Improving a nanobody against a Halomonas antitoxin

The starting design was a nanobody modelled against a putative antitoxin of the TIGR02293 family from Halomonas. It sat with all three of its CDR loops, and part of its framework, against the target.

Target sequence, possibly one domain of the protein: MSHNTHDRILAVVNLAADVFEDREVAISWMNRPNAALEGHTPSALCDTELGERQVRQVLHALEWGGVV

Starting nanobody: QVQLVESGGGVVQTGDSLMLSCTVSGHTGGTLTLGWFRQTPRKQREFVAAIRWRKPRTIYGNSVKGRFTVSRDNAKNMVYLRMNSLKPEDTAVYFCAVRDLALDGGNPLLPFDYWGQGTQVTVSS

The two are predicted to dock like this:
């Protein structure tokens, strides 16, 4: 795991823990395939900045129900 | 199950302020987002504002940003919408709604789960 990927995963886990209000749920969510992410796991997408942005957008939609 | 009842609607004049209340009852131990929406006779339902039940995180619709404030009082099981500088365009039925992230299974496509019956706000010129 690259230095940049590790940092991205940690940042996204922290956001997910805020959204779910449970760090264990957030970690589990990060490691499950996700239909909103074309079946990728959120942690796998954090290899790139684009993938991290996609994961953050899904968390935003989860939190607010996609009200845009 | 969460149950929602709105109150505080009425007829006011342009420029007035009004506060709506939403009583939140039932199972409130979930991971909740509470939202306000409004419906006018000729337009689709519009998002107004939302707040997290346990944390003071909020988001606002563009048409009300800076004029409306959403807040909550967990001890009283209440969510509020304070509406300042009201305009005739704010005339609508206002609904309180809730989304429980625990019920979603992590699926962002699911809508708000439970809705109140609404309260009418009419702003006259």
């Amino acid at each position: 795991m690259s230095h940049n990927t590790h940092d991205r995963i940690l940042a996204v886990v922290n956001l997910a823990a805020d959204v779910f209000e449970d760090r264990e749920v957030a970690i589990s969510w990060m490691n499950r395939p996700n239909a909103a992410l074309e079946g990728h796991t959120p942690s796998a997408l954090c290899d790139t900045e684009l993938g991290e942005r996609q994961v953050r957008q899904v968390l935003h939609a989860l939190e607010w129900g996609g009200v845009v | 199950q969460v149950q929602l009842v709105e109150s505080g609607g009425g007829v006011v004049q342009t420029g007035d302020s009004l506060m709506l209340s939403c009583t939140v009852s039932g199972h409130t131990g979930g991971t909740l987002t509470l939202g306000w929406f409004r419906q006018t006779p000729r337009k689709q339902r519009e998002f107004v504002a939302a707040i997290r039940w346990r944390k003071p995180r909020t988001i606002y619709g563009n048409s009300v940003k800076g004029r409306f404030t959403v807040s909550r009082d967990n001890a009283k099981n209440m969510v509020y919408l304070r509406m300042n500088s009201l305009k005739p365009e704010d005339t609508a039925v206002y609904f309180c709604a809730v989304r429980d992230l625990a019920l979603d299974g992590g699926n962002p496509l699911l809508p708000f789960d439970y809705w109140g019956q609404g309260t009418q706000v009419t702003v006259s010129s």

Residues are numbered sequentially along each chain, not by an antibody scheme. All contacts and effects described here come from computed structures assessed at their interface, not from measurements.

The nanobody's basic CDR2 faced the target's acidic residues. Its R52 formed salt bridges with target E21 and E63, while its R54, K55 and R57 paired with target E21, D18 and E63, respectively. Binder T33, A50 and I59 gathered around target W64, and framework F37 and F47 met target V67. In CDR1, T31 lay against target F20 and E21. In CDR3, R99 hydrogen-bonded to the backbone of target L62, and binder L101 and P108 covered mostly nonpolar surface.

Each candidate was made from, and compared with, the best design up to that point, called the parent sequence.

The first candidate was R54E + L101H. Binder R54 had paired with target E21, and L101 had rested on target V19 and L62. It was predicted to bind worse. E54 still touched target E21 but without a salt bridge, and H101 left its nonpolar partners for target E63. Either loss could have been responsible.

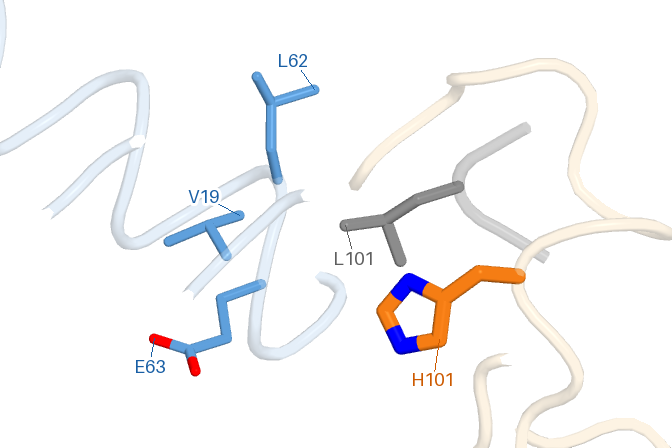
L101H near target V19, L62 and E63, with the old side chain in gray, the new one in orange and target residues in blue. Only one of the repeated predictions is pictured each time, with dashes for its possible hydrogen bonds; the text follows the consensus of the predictions, so the two can differ.

R54E + T58Y combined the same charge reversal with a change at T58, which only grazed target W64. Predicted binding stayed about the same. The salt bridge again disappeared and Y58 remained peripheral, while binder K55 and R57 picked up contacts with target E21 and D18, respectively. The bridge thus seemed dispensable, making L101H the likelier cause of the previous decline.

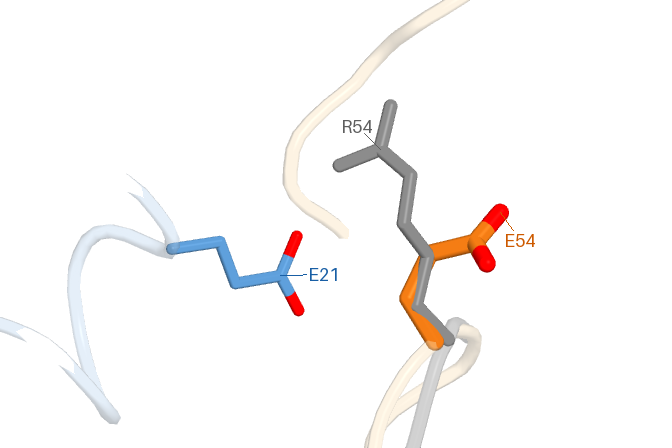
R54E beside target E21.

In R52H + G106P + F112I, the arginine being replaced had bridged target E21 and E63, hydrogen-bonded to the backbone of target V19 and leaned on target W64. Binder G106 and F112 had made only glancing contacts. This candidate was predicted to bind far worse and could not be placed reliably on the target. A shorter, mostly neutral histidine probably could not keep the arginine's network, although both CDR3 changes may have contributed.

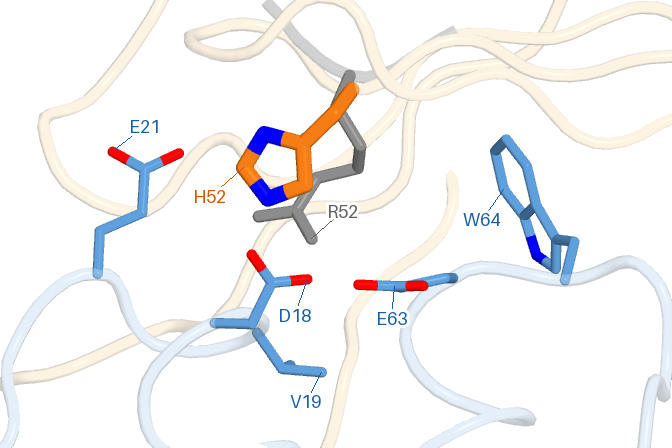
R52H among target D18, V19, E21, E63 and W64.

T31P altered the CDR1 residue lying against target F20 and E21. It was predicted to bind better and became the parent sequence. Proline kept the same partners, so the contacts did not explain the gain. Its ring restricts the backbone and may have held the loop in a suitable shape.

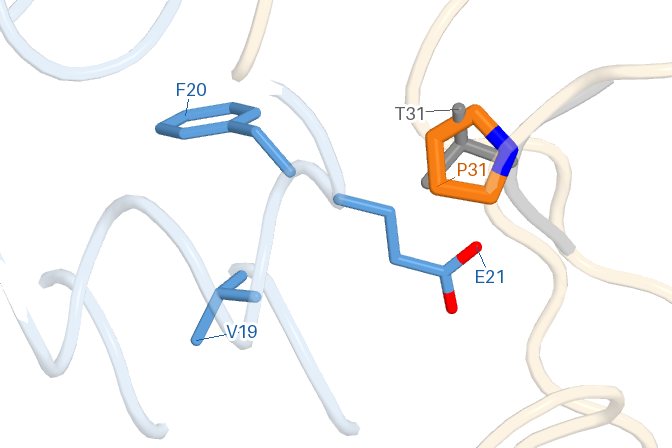
T31P beside target V19, F20 and E21.

G30N + T58S + G105M changed three peripheral residues: G30 had brushed target E21, T58 had brushed target W64, and G105 had no consistent partner. The prediction was for worse binding. M105 only skimmed target W29 and L62, binder P31 lost target F20 and E21, and R52's hydrogen bond moved from the backbone of target V19 to that of D18. Replacing the flexible G30 may have displaced the neighbouring proline.

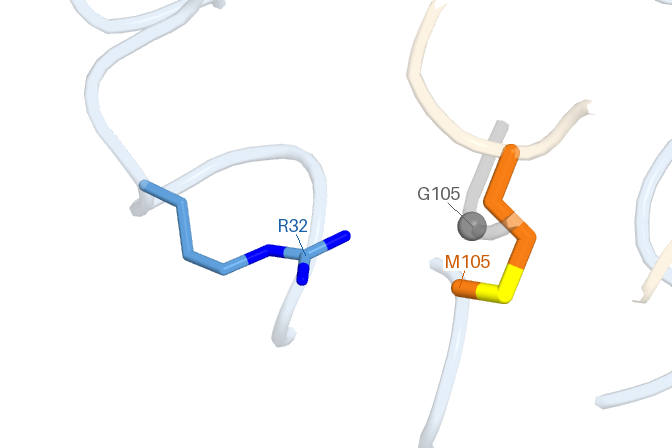
G105M near target R32.

Next came T58Y + L101W + G106L. Binder L101 had rested on target V19, while T58 had lightly touched target W64, and G106 target W29 and L62. Binding was predicted to be far worse, and no dependable arrangement of the complex emerged. Since T58Y had been tolerated earlier, crowding from the two enlarged CDR3 residues, or loss of glycine's flexibility, was the more plausible cause.

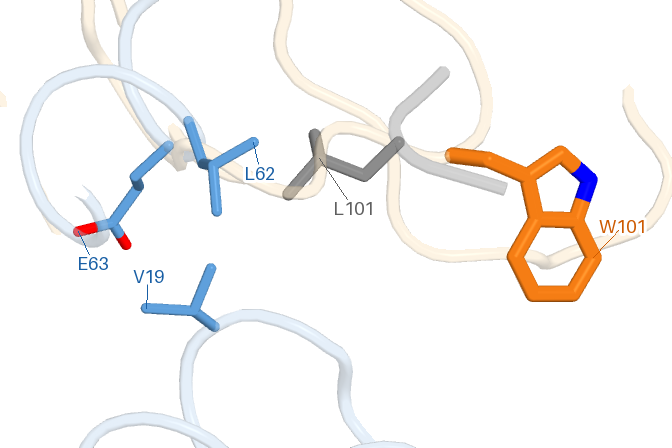
L101W laid onto the earlier design's pose, near target V19, L62 and E63.

G29S changed a CDR1 residue with no lasting target contact. It was predicted to bind about as well as the parent sequence and was not kept. Serine found no partner either, consistent with a position outside the interface.

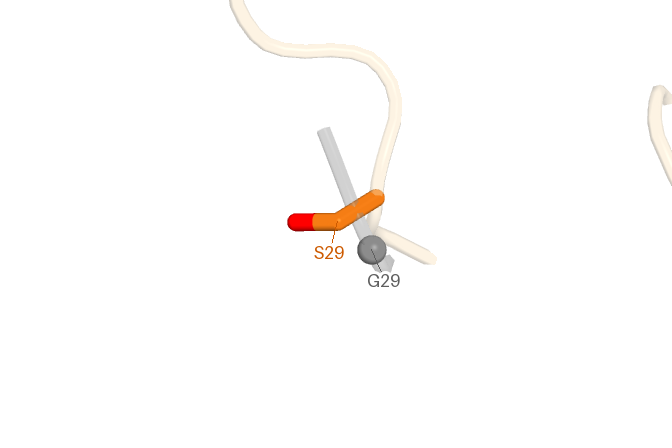
G29S, with no target residue close enough to be drawn.

F112Q replaced a CDR3 ring at the fringe of target W64, G65 and V67. This candidate was predicted to bind worse. Glutamine made no stable contact, and binder P108 lost its hold on target A61 and L62. The phenylalanine may therefore have supported the shape of CDR3, an example of how a residue can matter while hardly touching the target.

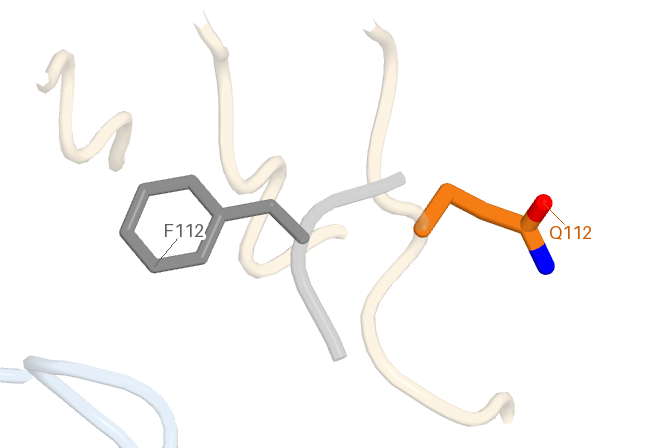
F112Q with the old binder laid onto the new pose and no target residue close enough to be drawn.

I51V + R52L + R54F changed three CDR2 residues. I51 had only grazed target W64, whereas both arginines had paired with target E21, and R52 also with target E63. Far worse binding was predicted, with no trustworthy placement on the target. Nonpolar side chains probably left those acids without partners. Because R54's salt bridge had seemed expendable, the loss of R52 was the leading suspect.

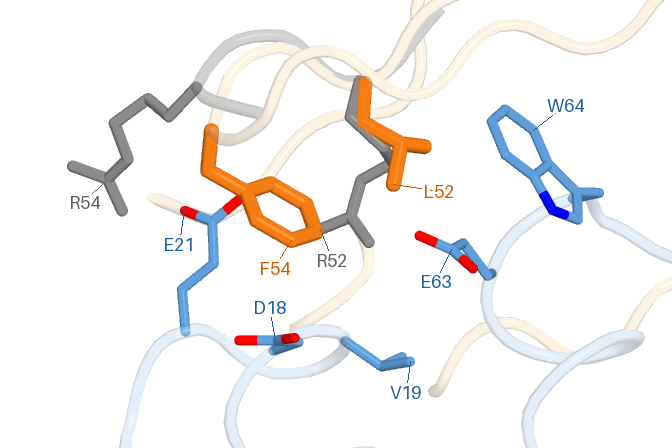
R52L + R54F laid onto the earlier design's pose, near target D18, V19, E21, E63 and W64.

L34I + G105M altered a CDR1 residue and a CDR3 residue, neither in regular contact with the target. Predicted binding was essentially unchanged, and the parent sequence stayed. I34 remained out of contact, while M105 reached target F20 and V25. Added contact evidently did not guarantee a gain.

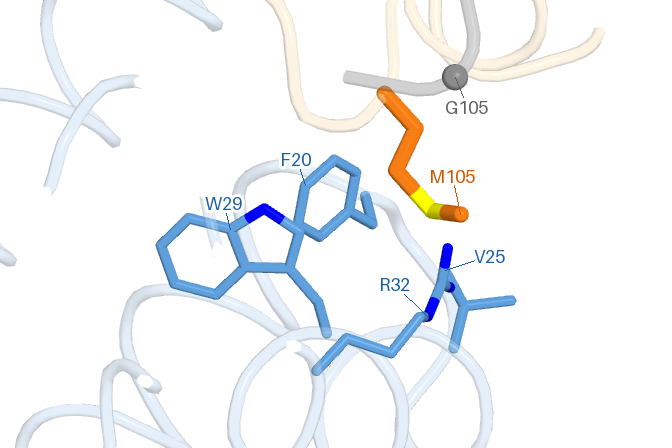
G105M near target F20, V25, W29 and R32.

In G30D + T58S + F112Y, all the original contacts had been faint: G30 with target E21, T58 with target W64, and F112 with target W64, G65 and V67. The candidate was predicted to bind far worse. Y112 gained a hydrogen bond to the backbone of target W64, but binder P31 again lost target F20 and E21, and R52's hydrogen bond again shifted to target D18. Both candidates showing this pattern had replaced G30, suggesting that CDR1 needed glycine there, though both also carried T58S. Aspartate may additionally have repelled target E21.

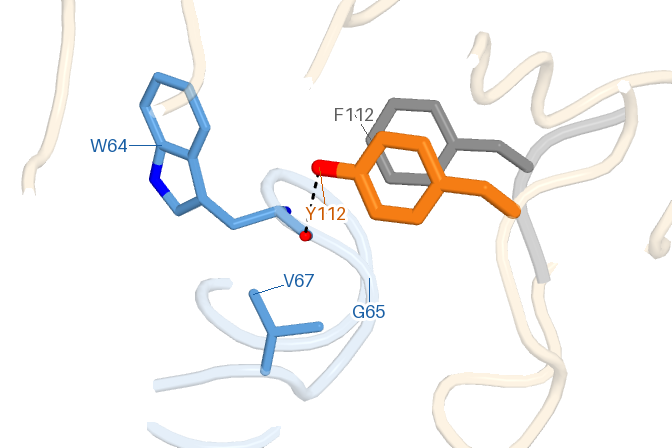
F112Y beside target W64, G65 and V67.

L101I exchanged the leucine resting on target V19 for its isomer. The prediction showed little difference in binding, and the change was set aside. Isoleucine kept target V19 and added F20 and E63, so a similarly sized aliphatic residue seemed to fit without a clear advantage.

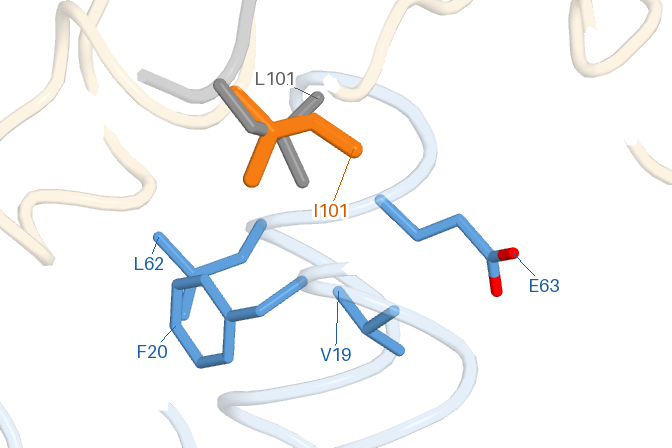
L101I among target V19, F20, L62 and E63.

G105M + L109F + L110A changed three CDR3 residues that lacked steady target partners. It was predicted to bind better, and all three changes joined T31P in the parent sequence. M105 settled against target F20 and V25, while F109 and A110 made no consistent contact. The same methionine contacts had brought no gain alongside L34I, so the other two changes may have helped indirectly through loop shape.

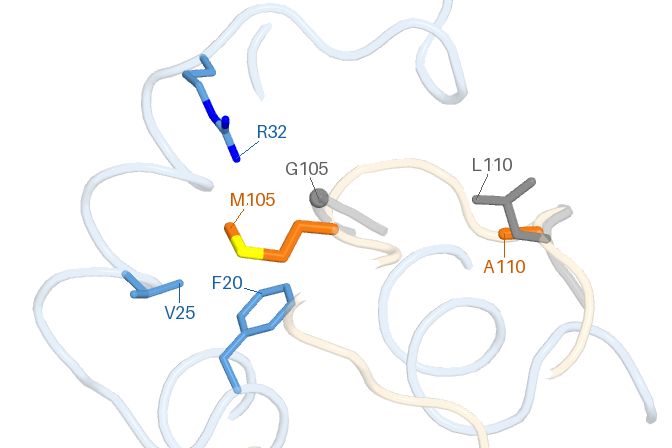
G105M + L110A with target F20, V25 and R32.

R57L + I59W changed two CDR2 neighbours of target W64. R57 had also formed salt bridges with target D18 and E63, and I59 had touched target V68. The pair was predicted to bind far worse. Both new residues touched target E63, and W59 met target W64, but R57's bridges were gone. Binder A50 and R52 also lost target W64, and F47 lost target V68. Lost charge and added bulk probably disrupted a closely fitted site.

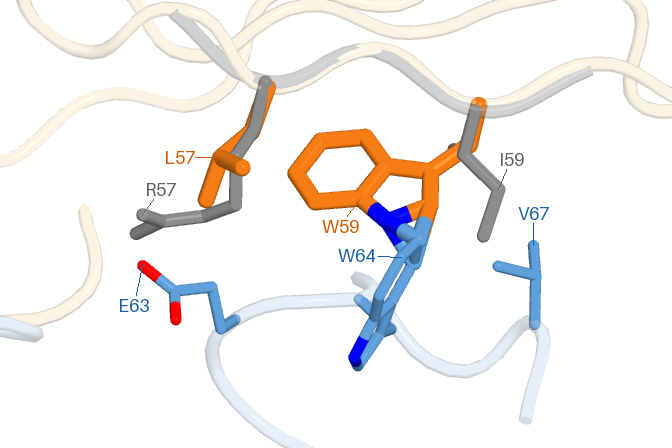
R57L + I59W near target E63, W64 and V67, with the old binder laid onto the new pose.

L101I + A102L revisited the leucine on target V19 together with its neighbour, which had no regular partner. Better binding was predicted, and both changes were carried forward. I101 touched target V19, F20 and E63, and L102 lay against target F20. Binder M105 also reached target W29, and F109 target A61. As L101I alone had been neutral in an earlier parent sequence, extra nonpolar coverage from L102 was the likely source, perhaps in cooperation with I101.

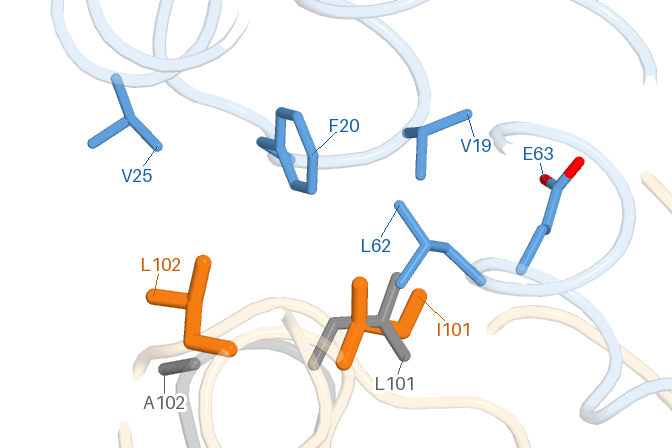
L101I + A102L near target V19, F20, V25, L62 and E63.

T58E + I101T + L102K changed those two neighbours of target F20 again, along with T58 at the edge of target W64. This candidate was predicted to bind worse. E58 stayed marginal, T101 touched target F20 and L62 but lost V19 and E63, and K102 had no stable partner. Polar side chains probably suited this hydrophobic patch less well.

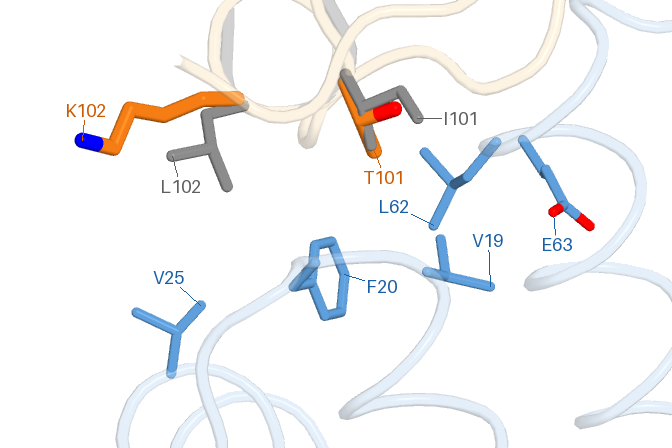
I101T + L102K near target V19, F20, V25, L62 and E63.

R52W replaced the arginine that bridged target E21 and E63 and by now hydrogen-bonded to the backbones of target D18 and V19. It was predicted to bind worse. Tryptophan covered target V19, E21, E63 and W64 and hydrogen-bonded to E63, but made neither the salt bridges nor the backbone bonds. Broad contact apparently could not replace arginine's charge and multiple hydrogen-bond donors.

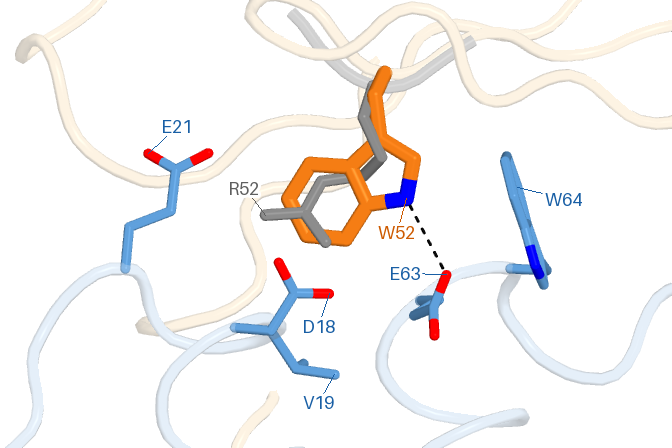
R52W among target D18, V19, E21, E63 and W64.

The best design carried T31P + L101I + A102L + G105M + L109F + L110A. It was predicted to bind far better than the starting design, with a confidently modelled interface.

Final nanobody: QVQLVESGGGVVQTGDSLMLSCTVSGHTGGPLTLGWFRQTPRKQREFVAAIRWRKPRTIYGNSVKGRFTVSRDNAKNMVYLRMNSLKPEDTAVYFCAVRDILLDMGNPFAPFDYWGQGTQVTVSS

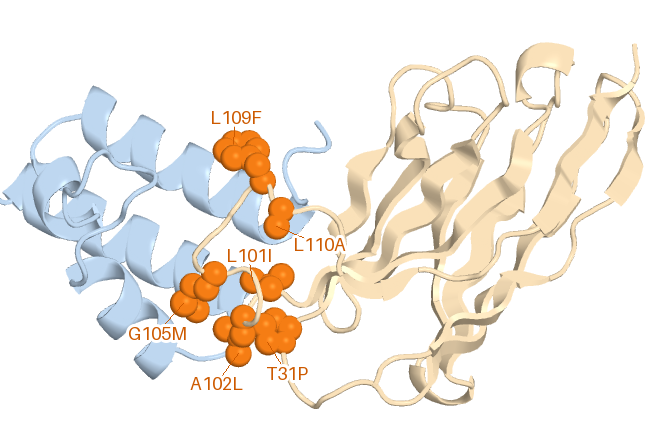
The whole final complex, with the target in pale blue, the binder in pale orange and side chains that differ from the start as orange spheres.

Against this target, the predictions favored positive charge opposite target D18, E21 and E63. Binder R52 was central, supported by K55 and R57, while the charge at binder position 54 seemed optional. They also favored a close fit around target W64, V67 and V68, supplied by binder T33, F37, F47, A50 and I59, although most of these were never varied. Binder R99 and P108, likewise unchanged, held target L62.

Around target V19 and F20, the predictions favored proline at binder position 31 and medium-sized hydrophobic side chains at 101, 102 and 105, accompanied by binder F109 and A110. They disfavored replacing binder R52 or putting glutamine in place of F112. On the less certain evidence of combined changes, they also argued against replacing binder G30 or G106, putting polar or very bulky residues at 101 or lysine at 102, and removing the charge at 57 while enlarging 59.